A binder at this site has to satisfy two kinds of chemistry at once. The target, subunit C of a 2-oxoacid:acceptor oxidoreductase from Desulfofervidus auxilii, offers a strand whose backbone can accept a hydrogen-bonding partner, and beside it a helical surface where greasy and charged side chains mingle. The starting design, a 78-residue minibinder, pairs its second strand with the target's strand and lays its first helix alongside.

Target sequence: MKTKTIIAGFGGQGVLFLGDLIAYCAMKEGKYVTWVPSYGPESRGGTCNCQVIYADTPIGSPAIVHPDILIVFNVPSLYKFLPRLKNKGILFYDSFLIKEPSLRKDIKVIEVPAFQLSKMGNMVMMGAFIAVTKQIKLRTVYETLEEKLTGAKAKFIPINKEAIEQGIKYVEQKKEV

Starting binder: DREYAEFMNEMRQLFIEMSALIDKYAKTEEEIAAGVQVMAGQAKEIAEKFKGVLDVTVEVVLTGDGEYNQIIHFRKKN

Folding the sequences together gives this model.
């Protein structure tokens, strides 16, 4: 098993933390992982993005030419990366932040109004991600939050867990799983 | 596991802080490359700090047109 995911959006939308969380959870479940945050100025066609590969075998190249999964939180990122998404790949996009996008017909589309459902919209999207892919256990996610949000930040664990639950519930009620 | 969480938190924070500095002060491709070299050095220092505990490697690469990335390979040591 090998899963290649690109996550992209603006800085401040928690793109890097979402990618970090996915990567960490996969590592805790015994996978080989690459985690590649990237930045380029938007005036040059760049985005804030994170590329995550997790696999049962060693990963030779961290480069993602054709991701299996694309998660996007803004229009520039959607159109930058959508052409690279593999045939029958999965697109997650924030339907609150991205209105009426022009999409390919050969992919599975998961639209989630993530930042409408919670201020922690990146964690809503984490919930949608695990519910649809079924590749990372919810228990692993909760354990990871306890390990990563420590000290003064521990007070944010409940809102992150709540947002993840909202994402799971949303896609289950939409029968996207 | 706490060591891995600390490592990833430090690497993420380094990327955020260094990319903000590069974005603010580096005006030319050469200045961006210099900032990326500083980031690469600091990333290696963080990785060395955890090398005895984690199975990790790190690389920072300028990919062209002002874009750069931080490449982290990791697996939990058994």
């Amino acid at each position: 098993m090998k899963t290649k995911t690109i996550i992209a959006g603006f800085g401040g939308q928690g793109v890097l933390f979402l990618g970090d969380l996915i990567a960490y959870c996969a590592m805790k479940e015994g996978k080989y992982v690459t985690w590649v945050p990237s930045y380029g100025p938007e005036s040059r066609g760049g985005t804030c993005n994170c590329q995550v590969i997790y696999a049962d075998t060693p990963i030779g190249s961290p480069a993602i030419v054709h991701p299996d999964i694309l998660i996007v939180f803004n229009v520039p990122s959607l159109y930058k990366f959508l052409p690279r998404l593999k045939n029958k790949g999965i697109l997650f996009y924030d339907s609150f932040l991205i209105k009426e996008p022009s999409l390919r017909k050969d992919i599975k589309v998961i639209e989630v109004p993530a930042f409408q459902l919670s201020k922690m919209g990146n964690m809503v999207m984490m919930g949608a991600f695990i519910a649809v892919t079924k590749q990372i256990k919810l228990r692993t996610v909760y354990e990871t939050l306890e390990e990563k949000l420590t000290g003064a930040k521990a007070k944010f664990i409940p809102i992150n867990k709540e947002a993840i639950e909202q994402g799971i519930k949303y896609v289950e009620q939409k029968k996207e799983v | 596991d706490r060591e891995y969480a600390e490592f990833m938190n430090e690497m993420r924070q380094l990327f955020i802080e260094m990319s903000a500095l590069i974005d603010k002060y580096a005006k030319t491709e050469e200045e961006i490359a210099a900032g990326v070299q500083v980031m690469a050095g600091q990333a290696k220092e963080i990785a060395e700090k955890f090398k005895g505990v984690l199975d990790v490697t790190v690389e920072v690469v300028l990919t062209g047109d002002g874009e750069y990335n931080q490449i982290i390979h990791f697996r939990k040591k058994n």

Every structure and outcome here is a computed estimate, and none has been measured. Each mutant carries one mutation in the binder and is compared with the reference, meaning the best design so far, which at first is the starting design.

Would the mutant with asparagine in place of His73 bind the target better or worse than the reference?

Prediction: Better. On the binder's second strand, histidine rests against the target's Thr34 and Pro62. Asparagine gives up the proline but stays against Thr34 and hydrogen-bonds to it, while the binder's Arg75 gains a hydrogen bond to the target's Tyr32. A small amide plausibly suits the threonine's hydroxyl better than the ring does. This mutant becomes the reference.

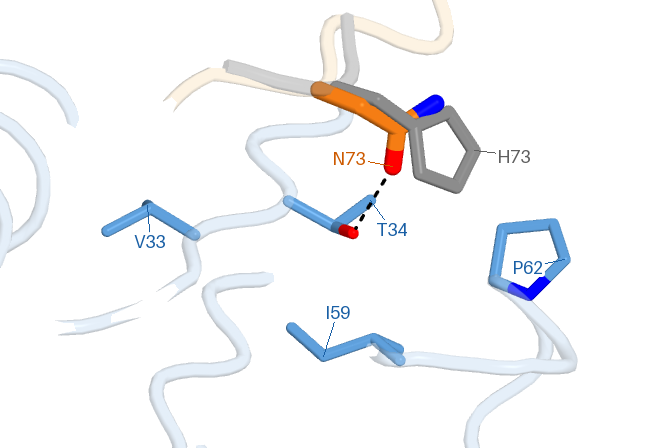
Asparagine in place of His73 near the target's Thr34 and Pro62, with the old side chain gray, the new one orange and target residues blue. Throughout, dashed lines are the polar contacts of just the one model drawn; the text counts only contacts that most of the models share.

Does isoleucine in place of Phe15 make the binder less effective?

Prediction: Yes, less effective. From the first helix, the phenylalanine ring spans the target's Leu16, Pro37, Ser38 and Tyr39. Isoleucine reaches only Leu16 and Pro37, and the binder's Asp23 also stops packing against Tyr39, among other shifts. Being hydrophobic is apparently not enough without the ring's breadth, so Phe15 stays.

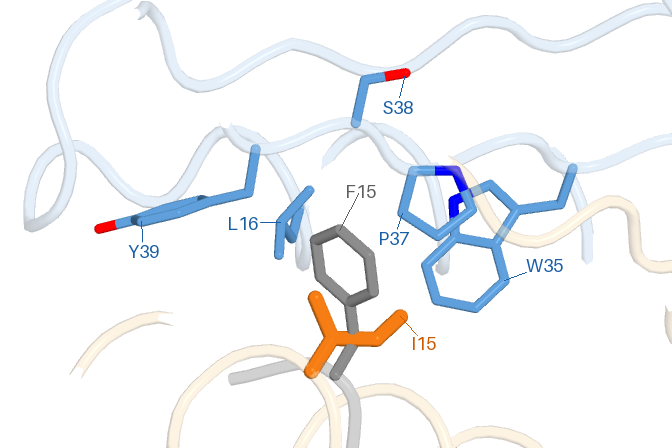
Isoleucine in place of Phe15, with the target's Leu16, Trp35, Pro37, Ser38 and Tyr39.

Is glutamate in place of Phe15 an upgrade for binding?

Prediction: No, it's a downgrade. Of the ring's target partners, glutamate keeps only Tyr39, and the binder's Asn9 loses its hydrogen bonds to the target's Lys148. A carboxylate is a poor match for leucine and proline. Both replacements cover less of this patch than phenylalanine, the likely common cause of their decline.

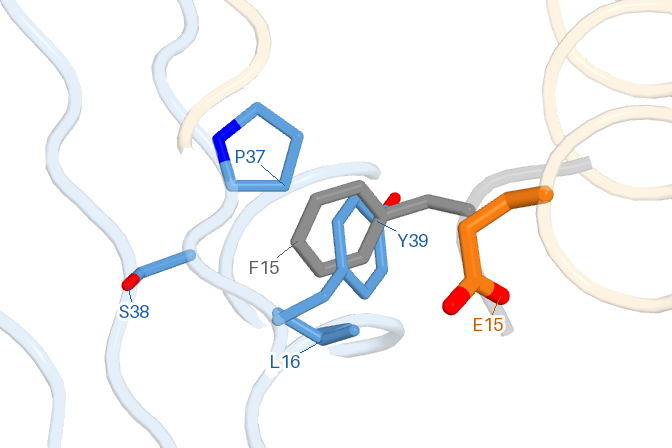
Glutamate in place of Phe15, with the target's Leu16, Pro37, Ser38 and Tyr39.

At a best estimate, does valine in place of Lys76 strengthen, weaken or preserve binding?

Prediction: It weakens binding. Near the end of the second strand, lysine lies against the target's Met27, whereas valine touches Gly30 instead. The binder's Asp1 gains a salt bridge to the target's Lys28, but the Asn73 hydrogen bond to the target's Thr34 disappears. Lysine's long hydrocarbon stem probably provides cover for the methionine that a short branch cannot.

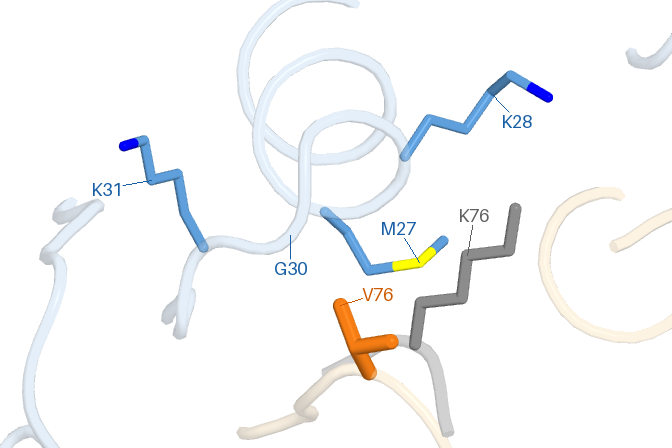
Valine in place of Lys76, with the target's Met27, Lys28, Gly30 and Lys31.

Suppose arginine goes in place of Ile72. Is binding expected to drop?

Prediction: Yes, it drops. Both residues pack against the target's Trp35 and pair with its backbone, so the local contacts do not explain the result. Farther off, the binder's Asn9 loses its bond to the target's Lys148 backbone, and Glu67 leaves the target's Gly40. A compact nonpolar side chain may simply fit beside the tryptophan better than a long, charged one.

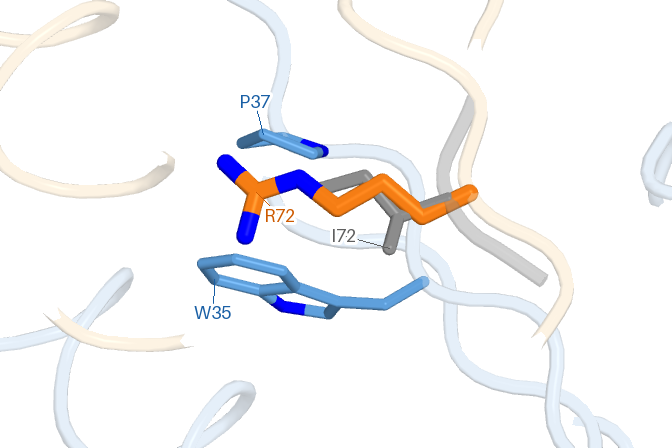
Arginine in place of Ile72, with the target's Trp35 and Pro37.

Would valine in place of Phe74 strengthen the binder's grip?

Prediction: No, it weakens the grip. Phenylalanine fills a nonpolar patch formed by the target's Ala23, Met27 and Val33, and its backbone pairs with Val33. Valine only grazes Met27 and Val33, and the neighboring Asn73 loses its hydrogen bond to the target's Thr34. Valine is comfortable in strands, but seems too small for this space.

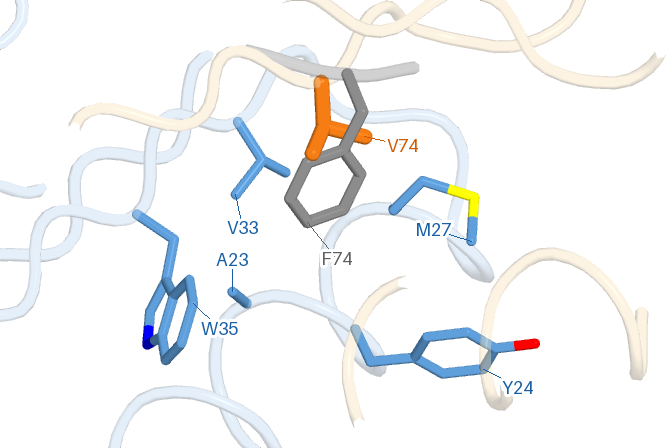
Valine in place of Phe74, with the target's Ala23, Tyr24, Met27, Val33 and Trp35.

Would the mutant with methionine in place of Ile71 bind better or worse than the reference?

Prediction: Worse. Either side chain sits against the target's Val36 and Pro62. The binder's Asp1 picks up a salt bridge to the target's Lys28, while Asn73 again lets go of the target's Thr34. The contacts give no clear explanation, though isoleucine's branched shape may steady the strand better than flexible methionine.

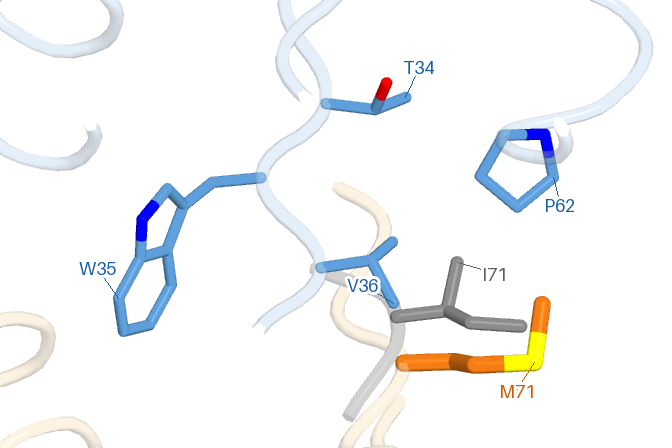
Methionine in place of Ile71, with the target's Thr34, Trp35, Val36 and Pro62.

Does lysine in place of Phe74 leave the binder less effective?

Prediction: Yes, far less effective. The complex can no longer be modelled with confidence, so there are no new contacts to read. Lysine would bring a charge to the patch of target Ala23, Met27 and Val33 that the ring occupies. Taken with the valine mutant, this suggests that the position needs both bulk and nonpolar character.

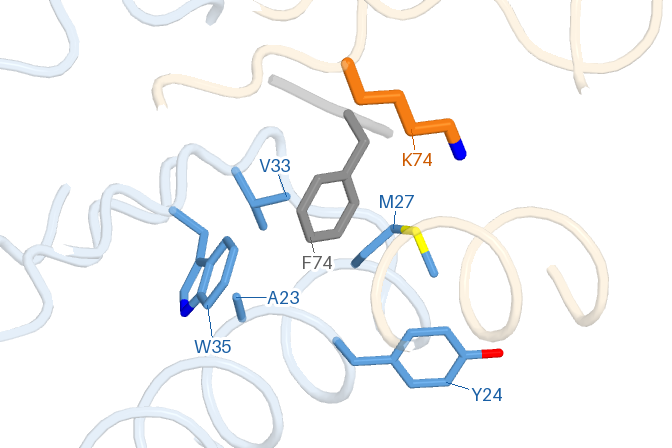
Lysine in place of Phe74, with the target's Ala23, Tyr24, Met27, Val33 and Trp35.

Is isoleucine in place of Ala5 an upgrade over the reference?

Prediction: No, it's a downgrade. Alanine, early in the first helix, nestles among the target's Tyr24, Glu147 and Lys148. Isoleucine touches the same residues, but the binder's Asn9 loses its hydrogen bonds to Lys148, and Arg12 comes away from the target's Phe17. The extra bulk may nudge the helix out of its seat.

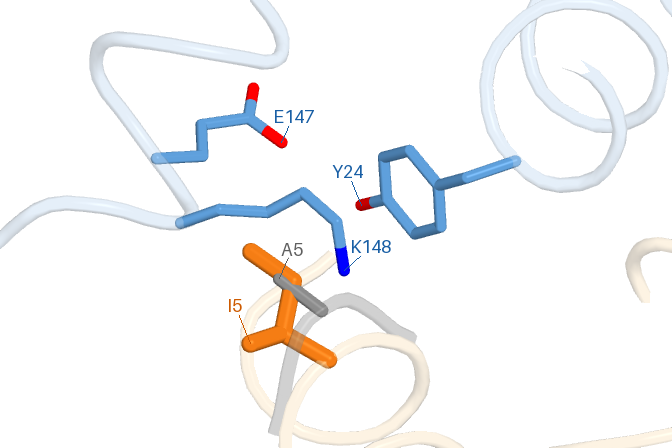
Isoleucine in place of Ala5, with the target's Tyr24, Glu147 and Lys148.

Is aspartate in place of Glu67 likely to strengthen, weaken or preserve binding?

Prediction: It weakens binding. At the start of the second strand, glutamate lies against the target's Gly40 and forms a salt bridge with Lys80. Aspartate does neither and settles against the target's Tyr39. The charge is unchanged, which points to the shorter reach as the problem.

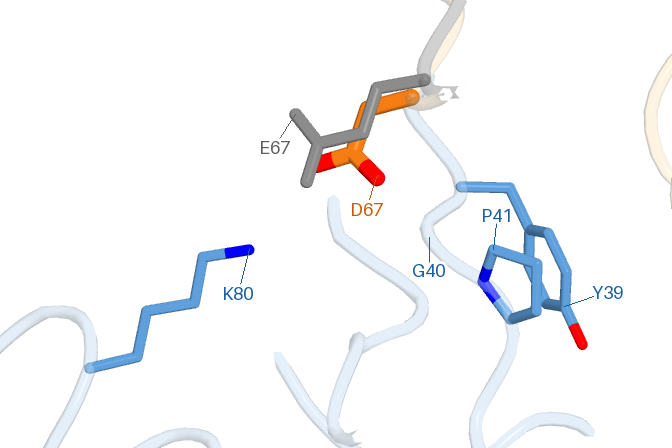
Aspartate in place of Glu67, with the target's Tyr39, Gly40, Pro41 and Lys80.

With glycine in place of Ala5, is binding expected to fall?

Prediction: Yes, it falls. Glycine makes a backbone hydrogen bond to the target's Tyr24 but lacks alanine's packing against Tyr24, Glu147 and Lys148. It also tends to loosen helices. With a larger and a smaller residue both faring worse, a methyl group looks like a good fit here.

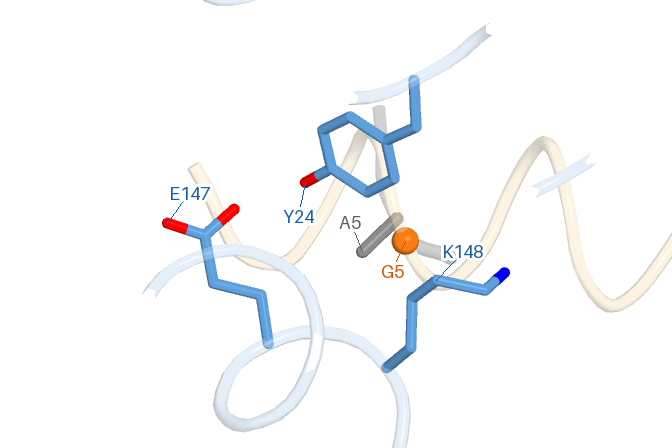
Glycine in place of Ala5, with the target's Tyr24, Glu147 and Lys148.

Would glutamine in place of Asn69 tighten the binder's hold on the target?

Prediction: Yes, by a large margin. In the reference, this second-strand asparagine touches the target's Val36 and Ser38. Glutamine keeps both and adds a hydrogen bond to Ser38, presumably because its extra methylene brings the amide within range.

The gain comes despite losses elsewhere: the binder's Phe15 slips off the target's Leu16, Glu67 loses its salt bridge to the target's Lys80, and Arg75 loses its hydrogen bond to the target's Tyr32. This mutant, carrying Asn73 and Gln69, becomes the reference.

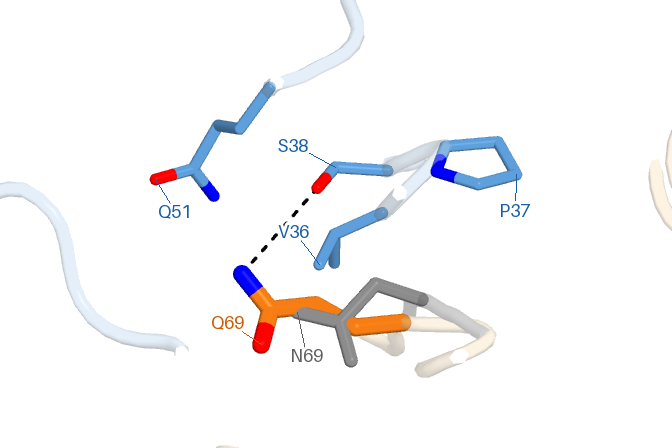
Glutamine in place of Asn69, with the target's Val36, Pro37, Ser38 and Gln51.

Would the mutant with aspartate in place of Ser19 bind better or worse than the reference?

Prediction: Far worse. Serine, on the first helix, sits against the target's Tyr39, and so does aspartate. The binder's Glu67 even regains its salt bridge to the target's Lys80, so the contacts do not account for the fall. One possibility is the cost of pressing a carboxylate against an aromatic ring, just a helical turn from the binder's own Asp23.

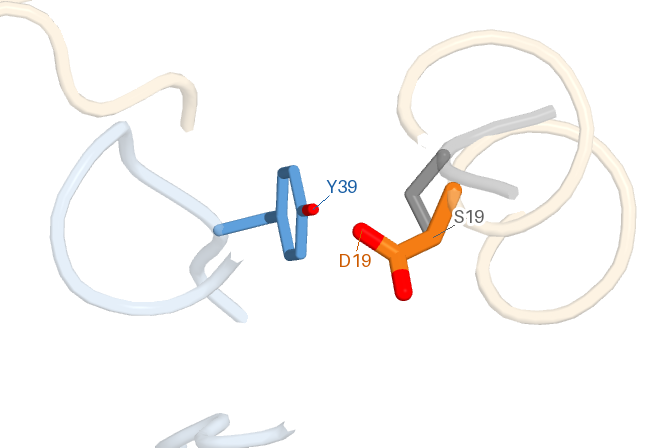
Aspartate in place of Ser19, with the target's Tyr39.

Does glycine in place of Ile72 make the binder less effective?

Prediction: Yes, far less effective, and no reliable arrangement of the complex emerges. Glycine could in principle still pair with the backbone of the target's Trp35, but it has no side chain to lay against the ring and makes strands floppier. Together with the arginine mutant, this suggests a need for firm, nonpolar packing here.

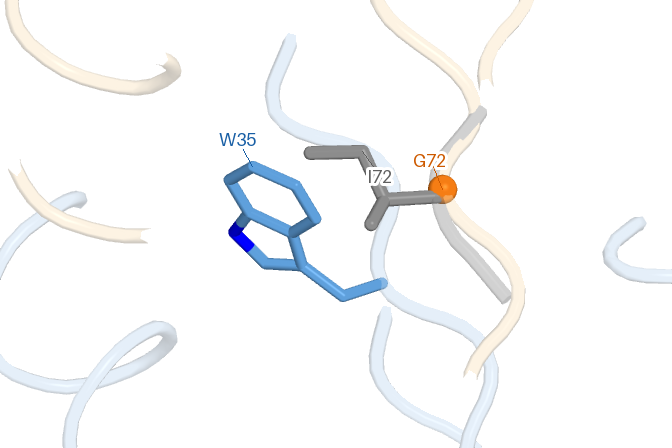
Glycine in place of Ile72, with the target's Trp35.

Is arginine in place of Tyr4 an upgrade for binding?

Prediction: Yes, it's an upgrade. Arginine lies against the target's Tyr24 and Met27, as tyrosine does, and forms no salt bridge. The changes are around it: the binder's Ala5 backbone hydrogen-bonds to Tyr24, Met8 packs against that same ring, and Leu54, on the first strand, reaches Met27. The flexible side chain may let the binder settle more snugly. Arg4 joins Gln69 and Asn73 in the reference.

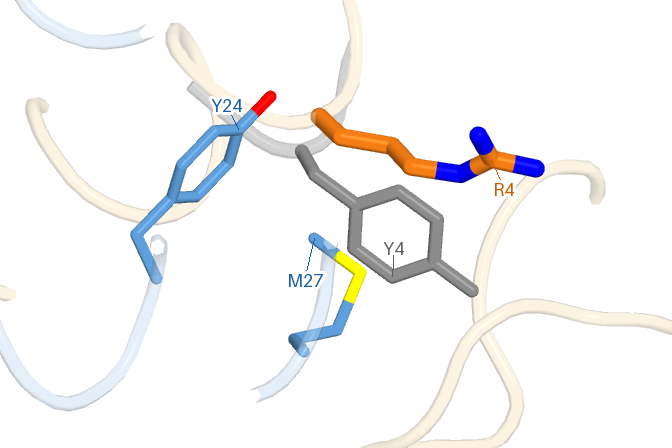
Arginine in place of Tyr4, with the target's Tyr24 and Met27.

At a best estimate, does glutamate in place of Asp23 strengthen, weaken or preserve binding?

Prediction: It roughly preserves binding. Aspartate, on the first helix, both touches the target's Tyr39 and hydrogen-bonds to it. Glutamate keeps only the packing, which suggests that this bond contributes little or that glutamate's greater liking for helices offsets its loss. The reference keeps Asp23.

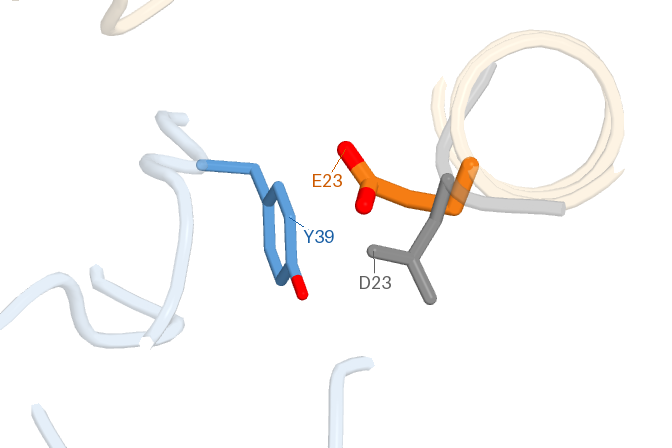
Glutamate in place of Asp23, with the target's Tyr39.

The best design overall has arginine in place of Tyr4, glutamine in place of Asn69 and asparagine in place of His73. It is predicted to bind far better than the starting design, and its interface is modelled with confidence.

Final binder: DRERAEFMNEMRQLFIEMSALIDKYAKTEEEIAAGVQVMAGQAKEIAEKFKGVLDVTVEVVLTGDGEYQQIINFRKKN

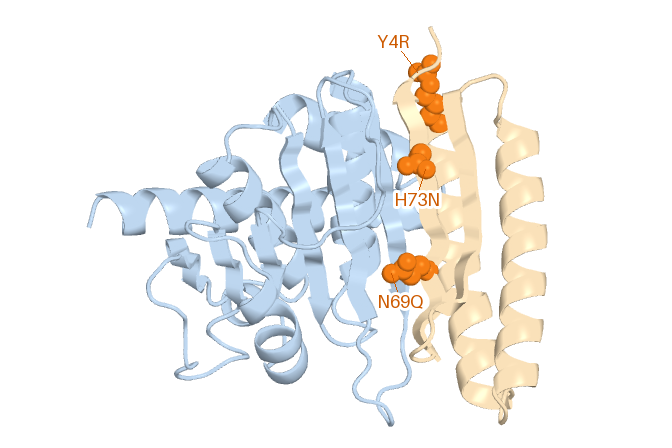
The whole final complex, with the target pale blue, the binder pale orange and the side chains that differ from the start as orange spheres.

The predictions favor a binder strand that pairs, through positions 68, 70, 72 and 74, with the backbone of the target's Tyr39, Pro37, Trp35 and Val33. Along it they favor a large nonpolar ring at 74, branched hydrophobic residues at 71 and 72, and long side chains at the ends, Glu67 and Lys76. Neutral amides of suitable length do well opposite the target's hydroxyl groups: Gln69 for Ser38 and Asn73 for Thr34.

On the binder's helix, they favor a broad ring at 15, alanine at 5, serine over aspartate at 19 and arginine over tyrosine at 4, while 23 accepts either acid. Met8, Asn9 and Arg12 also contact the target, the last through a salt bridge to its Asp20, though none is tested by mutation. The changes to avoid, by these predictions, are shrinking the nonpolar side chains at 15, 72 and 74, putting a charge at any of those positions or an acid at 19, and either crowding or emptying the small space at 5.